Designing a helical binder for a loop of a Lysinibacillus composti replication protein

A protein loop that mixes greasy and polar side chains poses a double problem. A binder must cover the hydrocarbon closely enough to exclude water, while leaving nearby charges and hydrogen-bonding groups either solvated or suitably paired. The site considered here, on a replication protein from Lysinibacillus composti, was of this kind, and the binder was an 81-residue miniprotein with three helices.

Target sequence: MSTNQPKKTITLAPPEELWNFNLLIKDPNAMAFYPSVAERIGLNEAILLTKLEFLLNESTVEVEGYKWVRKTYAEWKKVLPMWSEDMFKRILLKLEKEGFIIATTDYNKVLFDNTKWYRINYDKVEEAFY

Starting binder sequence: SNEELFEEYMDNMMEYLEQYEDASVDELEELLELVEASLEEVKKDYKNSKDKKEKEELKILIEVSEIMIDIIEEMIEEKSQ

This is the structural model for those sequences.
Amino acid sequence: MSTNQPKKTITLAPPEELWNFNLLIKDPNAMAFYPSVAERIGLNEAILLTKLEFLLNESTVEVEGYKWVRKTYAEWKKVLPMWSEDMFKRILLKLEKEGFIIATTDYNKVLFDNTKWYRINYDKVEEAFY
Amino acid sequence: SNEELFEEYMDNMMEYLEQYEDASVDELEELLELVEASLEEVKKDYKNSKDKKEKEELKILIEVSEIMIDIIEEMIEEKSQ
């Protein structure tokens, strides 16, 4: 590996501290989003996709080789309280319809639990944005 | 809240059972076996859980499942007469 570095070497993978840049306000839930995703899909969809990615990275729930996030719309509202349950429904359905997330009820314990389990379709993200 | 979650599950359960309105006794008995098996797994999870919030949610699943079983048994009795 070469150690020959130019004067403006930039680290491509920011550490976790860079996600908490100097904040205008002290909000521990401040988050980033991808402007390219917002332009292609929609601002709300880009924000939700970023939050879902964060939650998936924290998730310990793994089924069939994938990590999942299981949430009702009311539980989503606790995470992103600026949106109504109806907004979560629209945003999540749009992301699913366009193929960027996968949603299922198949892993619920009982027949009457309609809570959805969500993951990112990384193949679709790569196809659309790389 | 727990009360809102219980009511949501009750509504979902009743909606699910609508598709069995004209089901045969054999079909209802198969459904009953499925619901009883899932209830036993939920009860095991409840007994083994150490998370208070998880146990509260599992208790609600148990309560709605027991009501569902009672309703299915009544449907079988009605069709067997």

All structures were computed, and each change in binding reflects how a structure prediction model rated the mutant's interface, with nothing measured.

In the starting model, binder residues Y9, N12 and M13 on helix 1 and V64, S65 and M68 on helix 3 surrounded the target's F112, and N12 also hydrogen-bonded to its backbone. The binder's Y16 and L34 lay against target L111, and Y9 reached target D113. Target K109 rested against binder L58 and L61 and formed a salt bridge with D45 on helix 2. Each mutant was made from, and compared with, the best design so far, called the baseline.

Mutant 1. Y16H+L61W was predicted to impair binding severely. In the baseline, Y16 had covered the target's L111 and L61 had lain along its K109, but the mutant could not be placed on the target with confidence. Histidine is smaller and more polar than tyrosine, and tryptophan much bulkier than leucine, so either lost coverage or crowding could have been responsible.

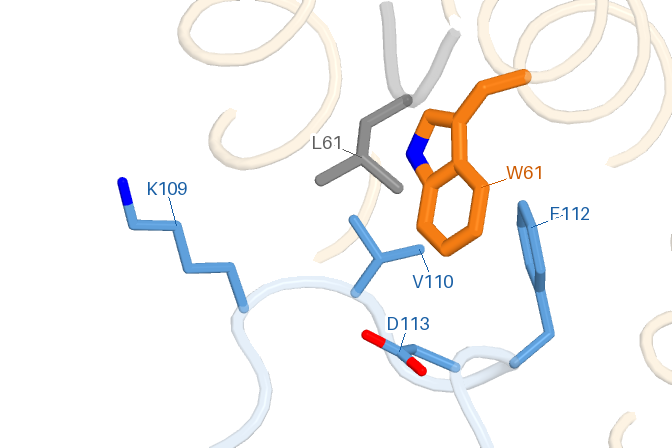
L61W near target K109, V110, F112 and D113, with the old side chain in gray, the new one in orange and target residues in blue. Throughout, dashed lines are the polar contacts of just the one model drawn; the description keeps to bonds found in a majority of the models.

Mutant 2. L61D+M68W ranked far worse and gave no reliable bound arrangement. Both mutations fell on helix 3, where L61 had met target K109 and M68 had met target F112. An aspartate might seem a natural partner for lysine, but it sacrifices the hydrocarbon that can lie against the lysine's long stem. A rigid indole in place of flexible methionine was an equally plausible culprit.

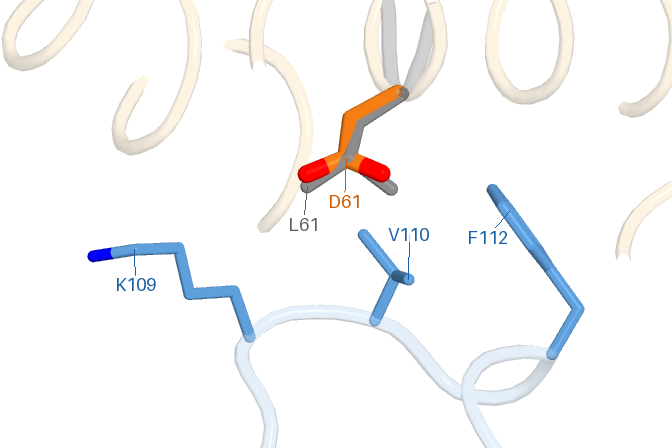
L61D, overlaid on the earlier design's pose, with target K109, V110 and F112.

Mutant 3. L61F was predicted to be strongly deleterious. The leucine's contact with target K109 gave way to an uncertain binding mode. Since phenylalanine is also hydrophobic, this single mutation suggested that greasiness was not enough and that the position needed the size and shape of leucine.

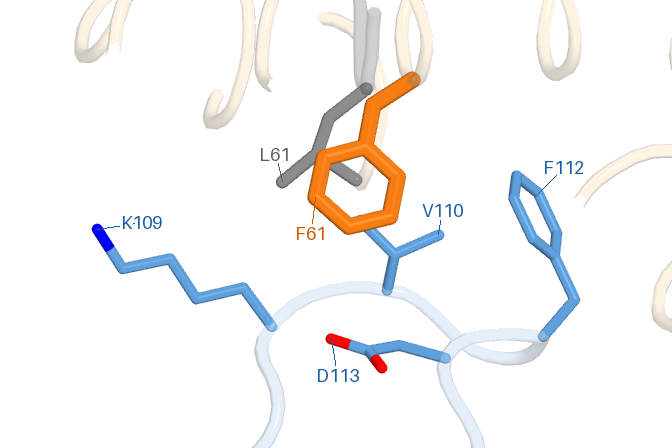
L61F beside target K109, V110, F112 and D113.

Mutant 4. S65N was predicted to be harmful. On helix 3, the asparagine still touched target F112, as the serine had. Elsewhere, binder S38 gained a hydrogen bond to the backbone of target K109 and L61 reached F112, while L58 lost its contact with K109. The larger polar amide may have been a poor neighbor for the aromatic ring, and the new contacts evidently did not compensate.

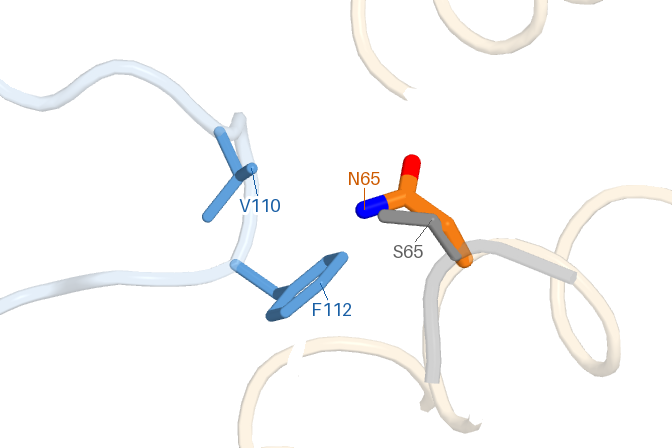
S65N with target V110 and F112.

Mutant 5. V64I+S65M ranked much worse, and its position on the target was left in doubt. Both original residues had bordered target F112, and both replacements were larger. Together with S65N, this hinted that there was little spare room beside the ring, although the two mutations could not be judged separately.

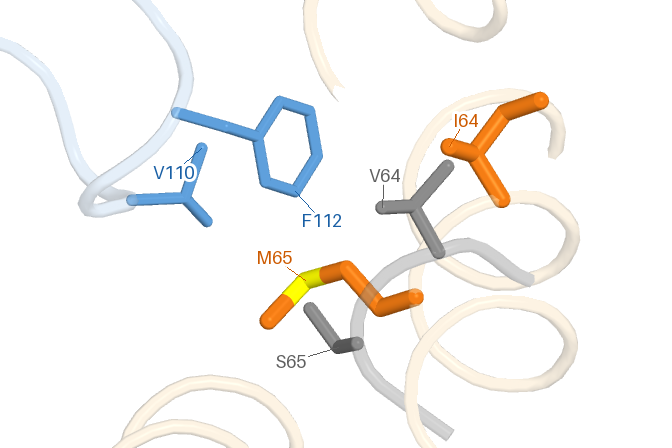
S65M and V64I with target V110 and F112.

Mutant 6. For L31Y+D45N, the prediction was a large loss of binding. On helix 2, L31 had only grazed target L111, whereas D45 had paired with target K109. No trustworthy complex emerged. Asparagine keeps the shape of aspartate but lacks the charge for a salt bridge, which offered one explanation; the bulk of the tyrosine offered another.

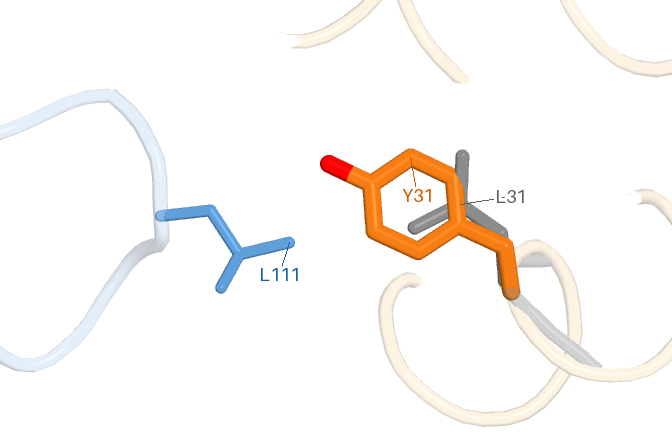
L31Y, overlaid on the earlier design's pose, with target L111.

Mutant 7. M14F+N48K was predicted to be beneficial and became the new baseline. Neither position 14 on helix 1 nor position 48 on helix 2 made steady contact with the target before or after, so the contacts did not explain the gain. An indirect effect on the binder's own helices was possible.

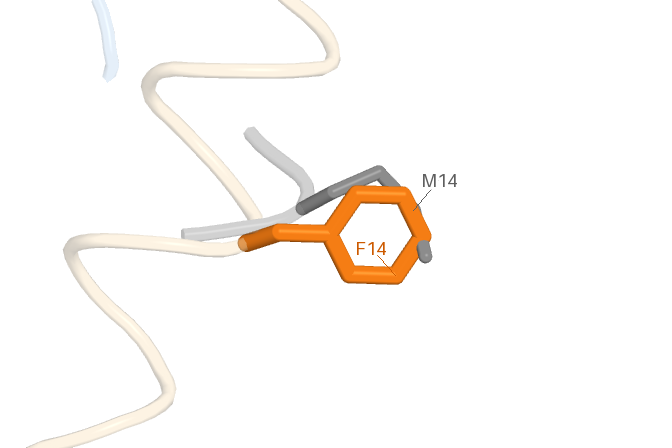
M14F, with no target residue close enough to be drawn.

Mutant 8. V35T ranked worse than this baseline. Both side chains merely brushed target L111 from helix 2. Threonine is nearly the same shape as valine, with a hydroxyl replacing a methyl group, so the cost probably came from adding polarity at the edge of a hydrophobic patch.

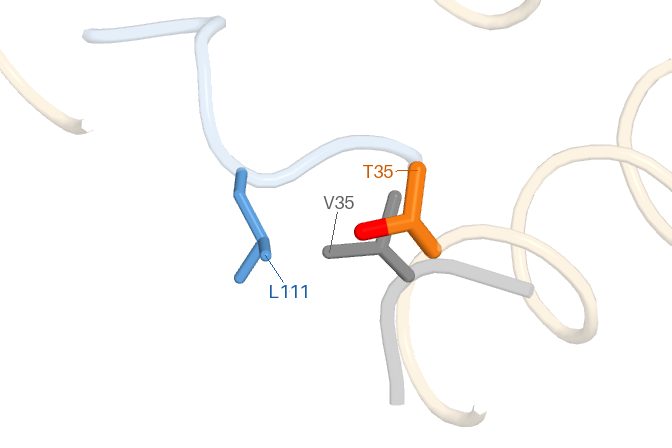
V35T next to target L111.

Mutant 9. V35K+L61R was predicted to be very harmful, with no dependable docking. V35 had sat at the fringe of target L111, and L61 now lay against target K109 and V110. The mutations put positive charges at both nonpolar positions, one of them beside a lysine. Repulsion and the cost of shedding water were likely penalties, consistent with the earlier polar substitutions at these sites.

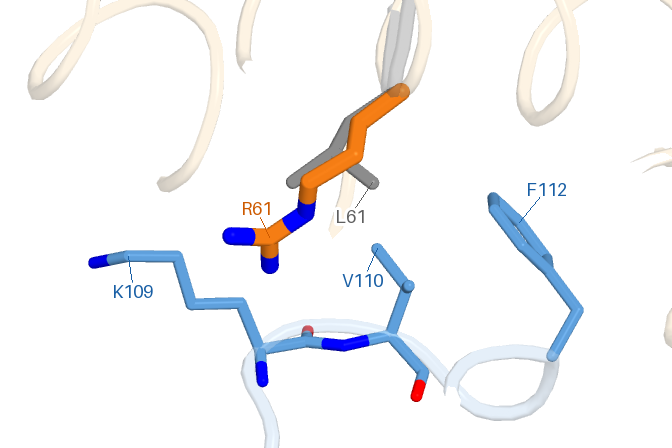
L61R, overlaid on the earlier design's pose, with target K109, V110 and F112.

Mutant 10. L61W, this time alone, ranked far worse. The leucine's fit against target K109 and V110 was lost along with any well-defined complex. Tryptophan could therefore have accounted for the result of mutant 1 without help from Y16H, and, like phenylalanine, it appeared to be the wrong shape for this space.

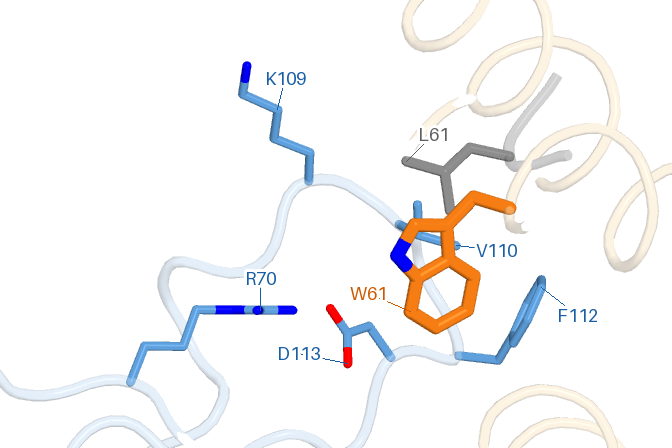
L61W among target R70, K109, V110, F112 and D113.

Mutant 11. M13R was predicted to impair binding greatly. The methionine on helix 1 had formed part of the wall around target F112, and with arginine the model found no convincing placement. Arginine can stack on exposed aromatic rings, but here its charge would probably have been buried among nonpolar side chains.

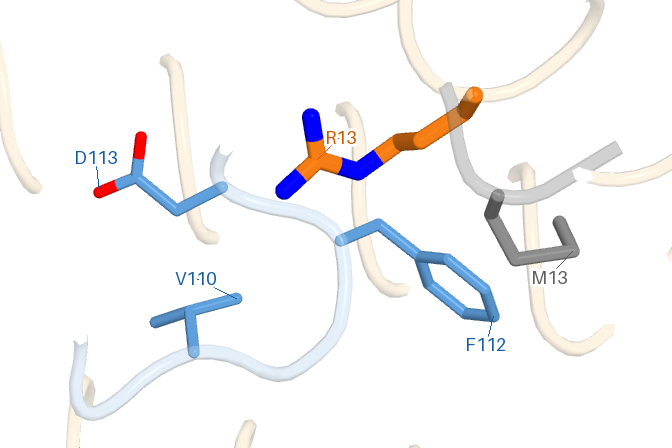
M13R with target V110, F112 and D113.

Mutant 12. Y9W+V64I was predicted to be highly deleterious, and again the complex was poorly defined. Y9 had lain against target F112 and D113, and V64 had met F112 from helix 3. Enlarging both may have narrowed the space for the ring. V64I was shared with mutant 5, which made it suspect, but it was never tested alone.

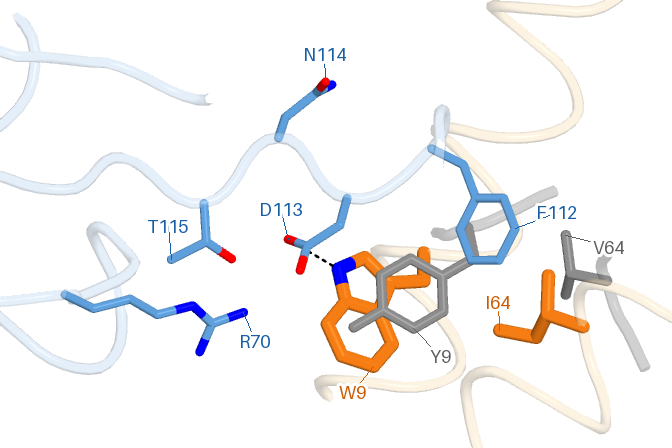
Y9W and V64I with target R70, F112, D113, N114 and T115.

Mutant 13. E8Y was predicted to improve binding and was carried forward with M14F+N48K. The glutamate on helix 1 had made no lasting target contact, whereas the tyrosine rested on target T72 and hydrogen-bonded to N114 and T115. Binder Y9 also gained a hydrogen bond to target R70, and Y16 reached F112, although N12 lost its bond to the F112 backbone and S65 lost touch with that residue. A ring tipped with a hydroxyl seemed well suited to this polar rim, extending the interface without crowding its center.

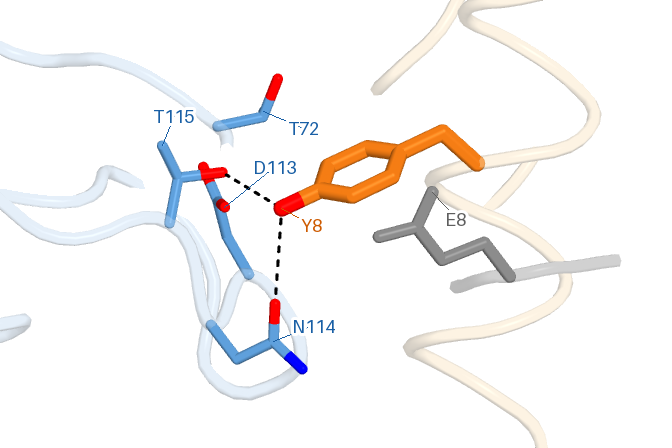
E8Y with target T72, D113, N114 and T115.

Mutant 14. Y9F+K48N was predicted to be neutral, and the baseline was kept. Phenylalanine preserved the contacts with target F112 and D113 but could not hydrogen-bond to R70, while position 48 stayed out of contact. Unless the two effects cancelled, the ring at position 9 mattered more than its hydroxyl, and the lysine introduced in mutant 7 contributed little at this stage.

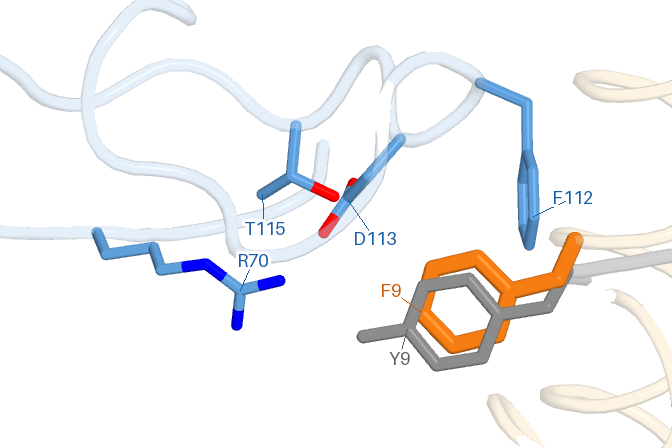
Y9F with target R70, F112, D113 and T115.

Mutant 15. E36K ranked about the same and was not retained. Neither side chain engaged the target from this position on helix 2, which probably explained why even a charge reversal was tolerated.

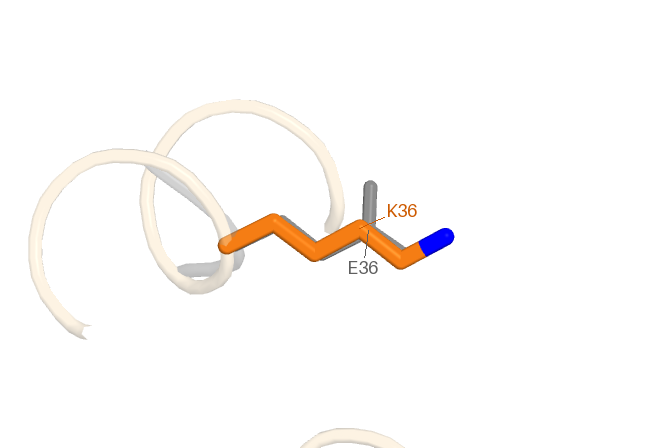
E36K, with no target residue near enough to be shown.

Mutant 16. I72L was predicted to be harmless but offered no advantage, so the baseline stood. This conservative exchange on helix 3 made no steady target contact in either form. Binder N12 acquired a hydrogen bond to the backbone of target N114, without an evident benefit.

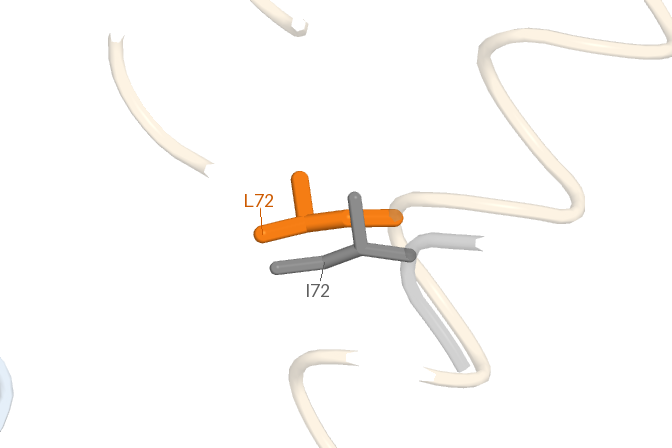
I72L, with no target residue within drawing range.

Mutant 17. L5M+Q19K was predicted to be helpful and became the baseline. Neither helix 1 position held a contact with the target, before or after. However, binder N12 gained a hydrogen bond to the backbone of target N114, and E15 also bonded to N114. The N12 bond had appeared in mutant 16 without a gain, so the E15 bond or a subtle adjustment of the helix may have mattered more. Neither mutation could be credited individually.

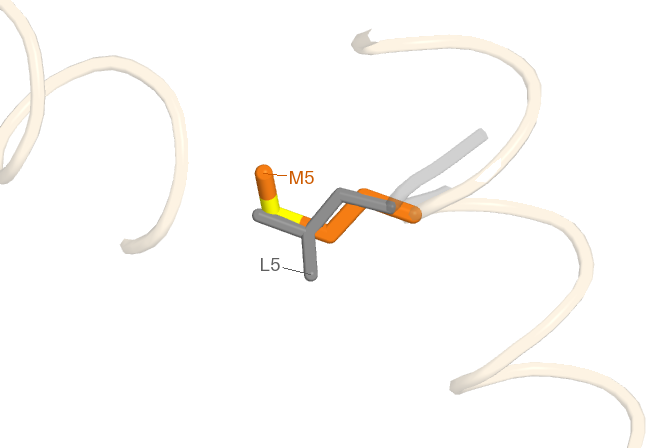
L5M, with no target residue close enough to appear.

The best design overall was mutant 17, which carried L5M+E8Y+M14F+Q19K+N48K. It ranked far better than the starting binder, and its interface was predicted with confidence.

Final binder sequence: SNEEMFEYYMDNMFEYLEKYEDASVDELEELLELVEASLEEVKKDYKKSKDKKEKEELKILIEVSEIMIDIIEEMIEEKSQ

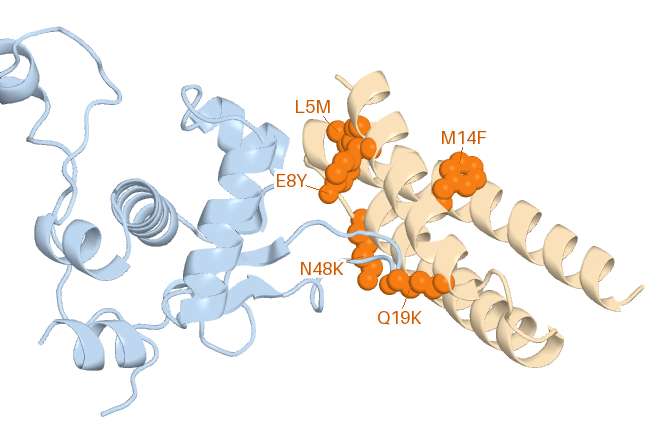
The final complex, with the target in pale blue, the binder in pale orange and side chains that differ from the start as orange spheres.

The predictions favored a close, mainly nonpolar enclosure for the target's F112 and L111. In the final binder, Y9, N12, M13, Y16, L61, V64 and M68 surrounded F112, while Y16 and L34 covered L111. Position 61 was best left as leucine, position 13 as uncharged methionine and position 35 as nonpolar valine. Small serine was preferred at 65, and either tyrosine or phenylalanine appeared to serve at 9.

Around this center, the predictions favored polar partners. Binder Y8 lay on target T72 and hydrogen-bonded to T115, and binder N12 and E15 bonded to target N114. Acidic side chains met the target's positive charges, D45 pairing with K109 beside binder L58, and E57 with R70, although neither salt bridge was tested in isolation. The changes to avoid were added bulk or charge around F112 and K109 and added polarity beside L111. Predicted gains came instead from a tyrosine at the rim and from mutations outside the direct contacts, with the central side chains left intact.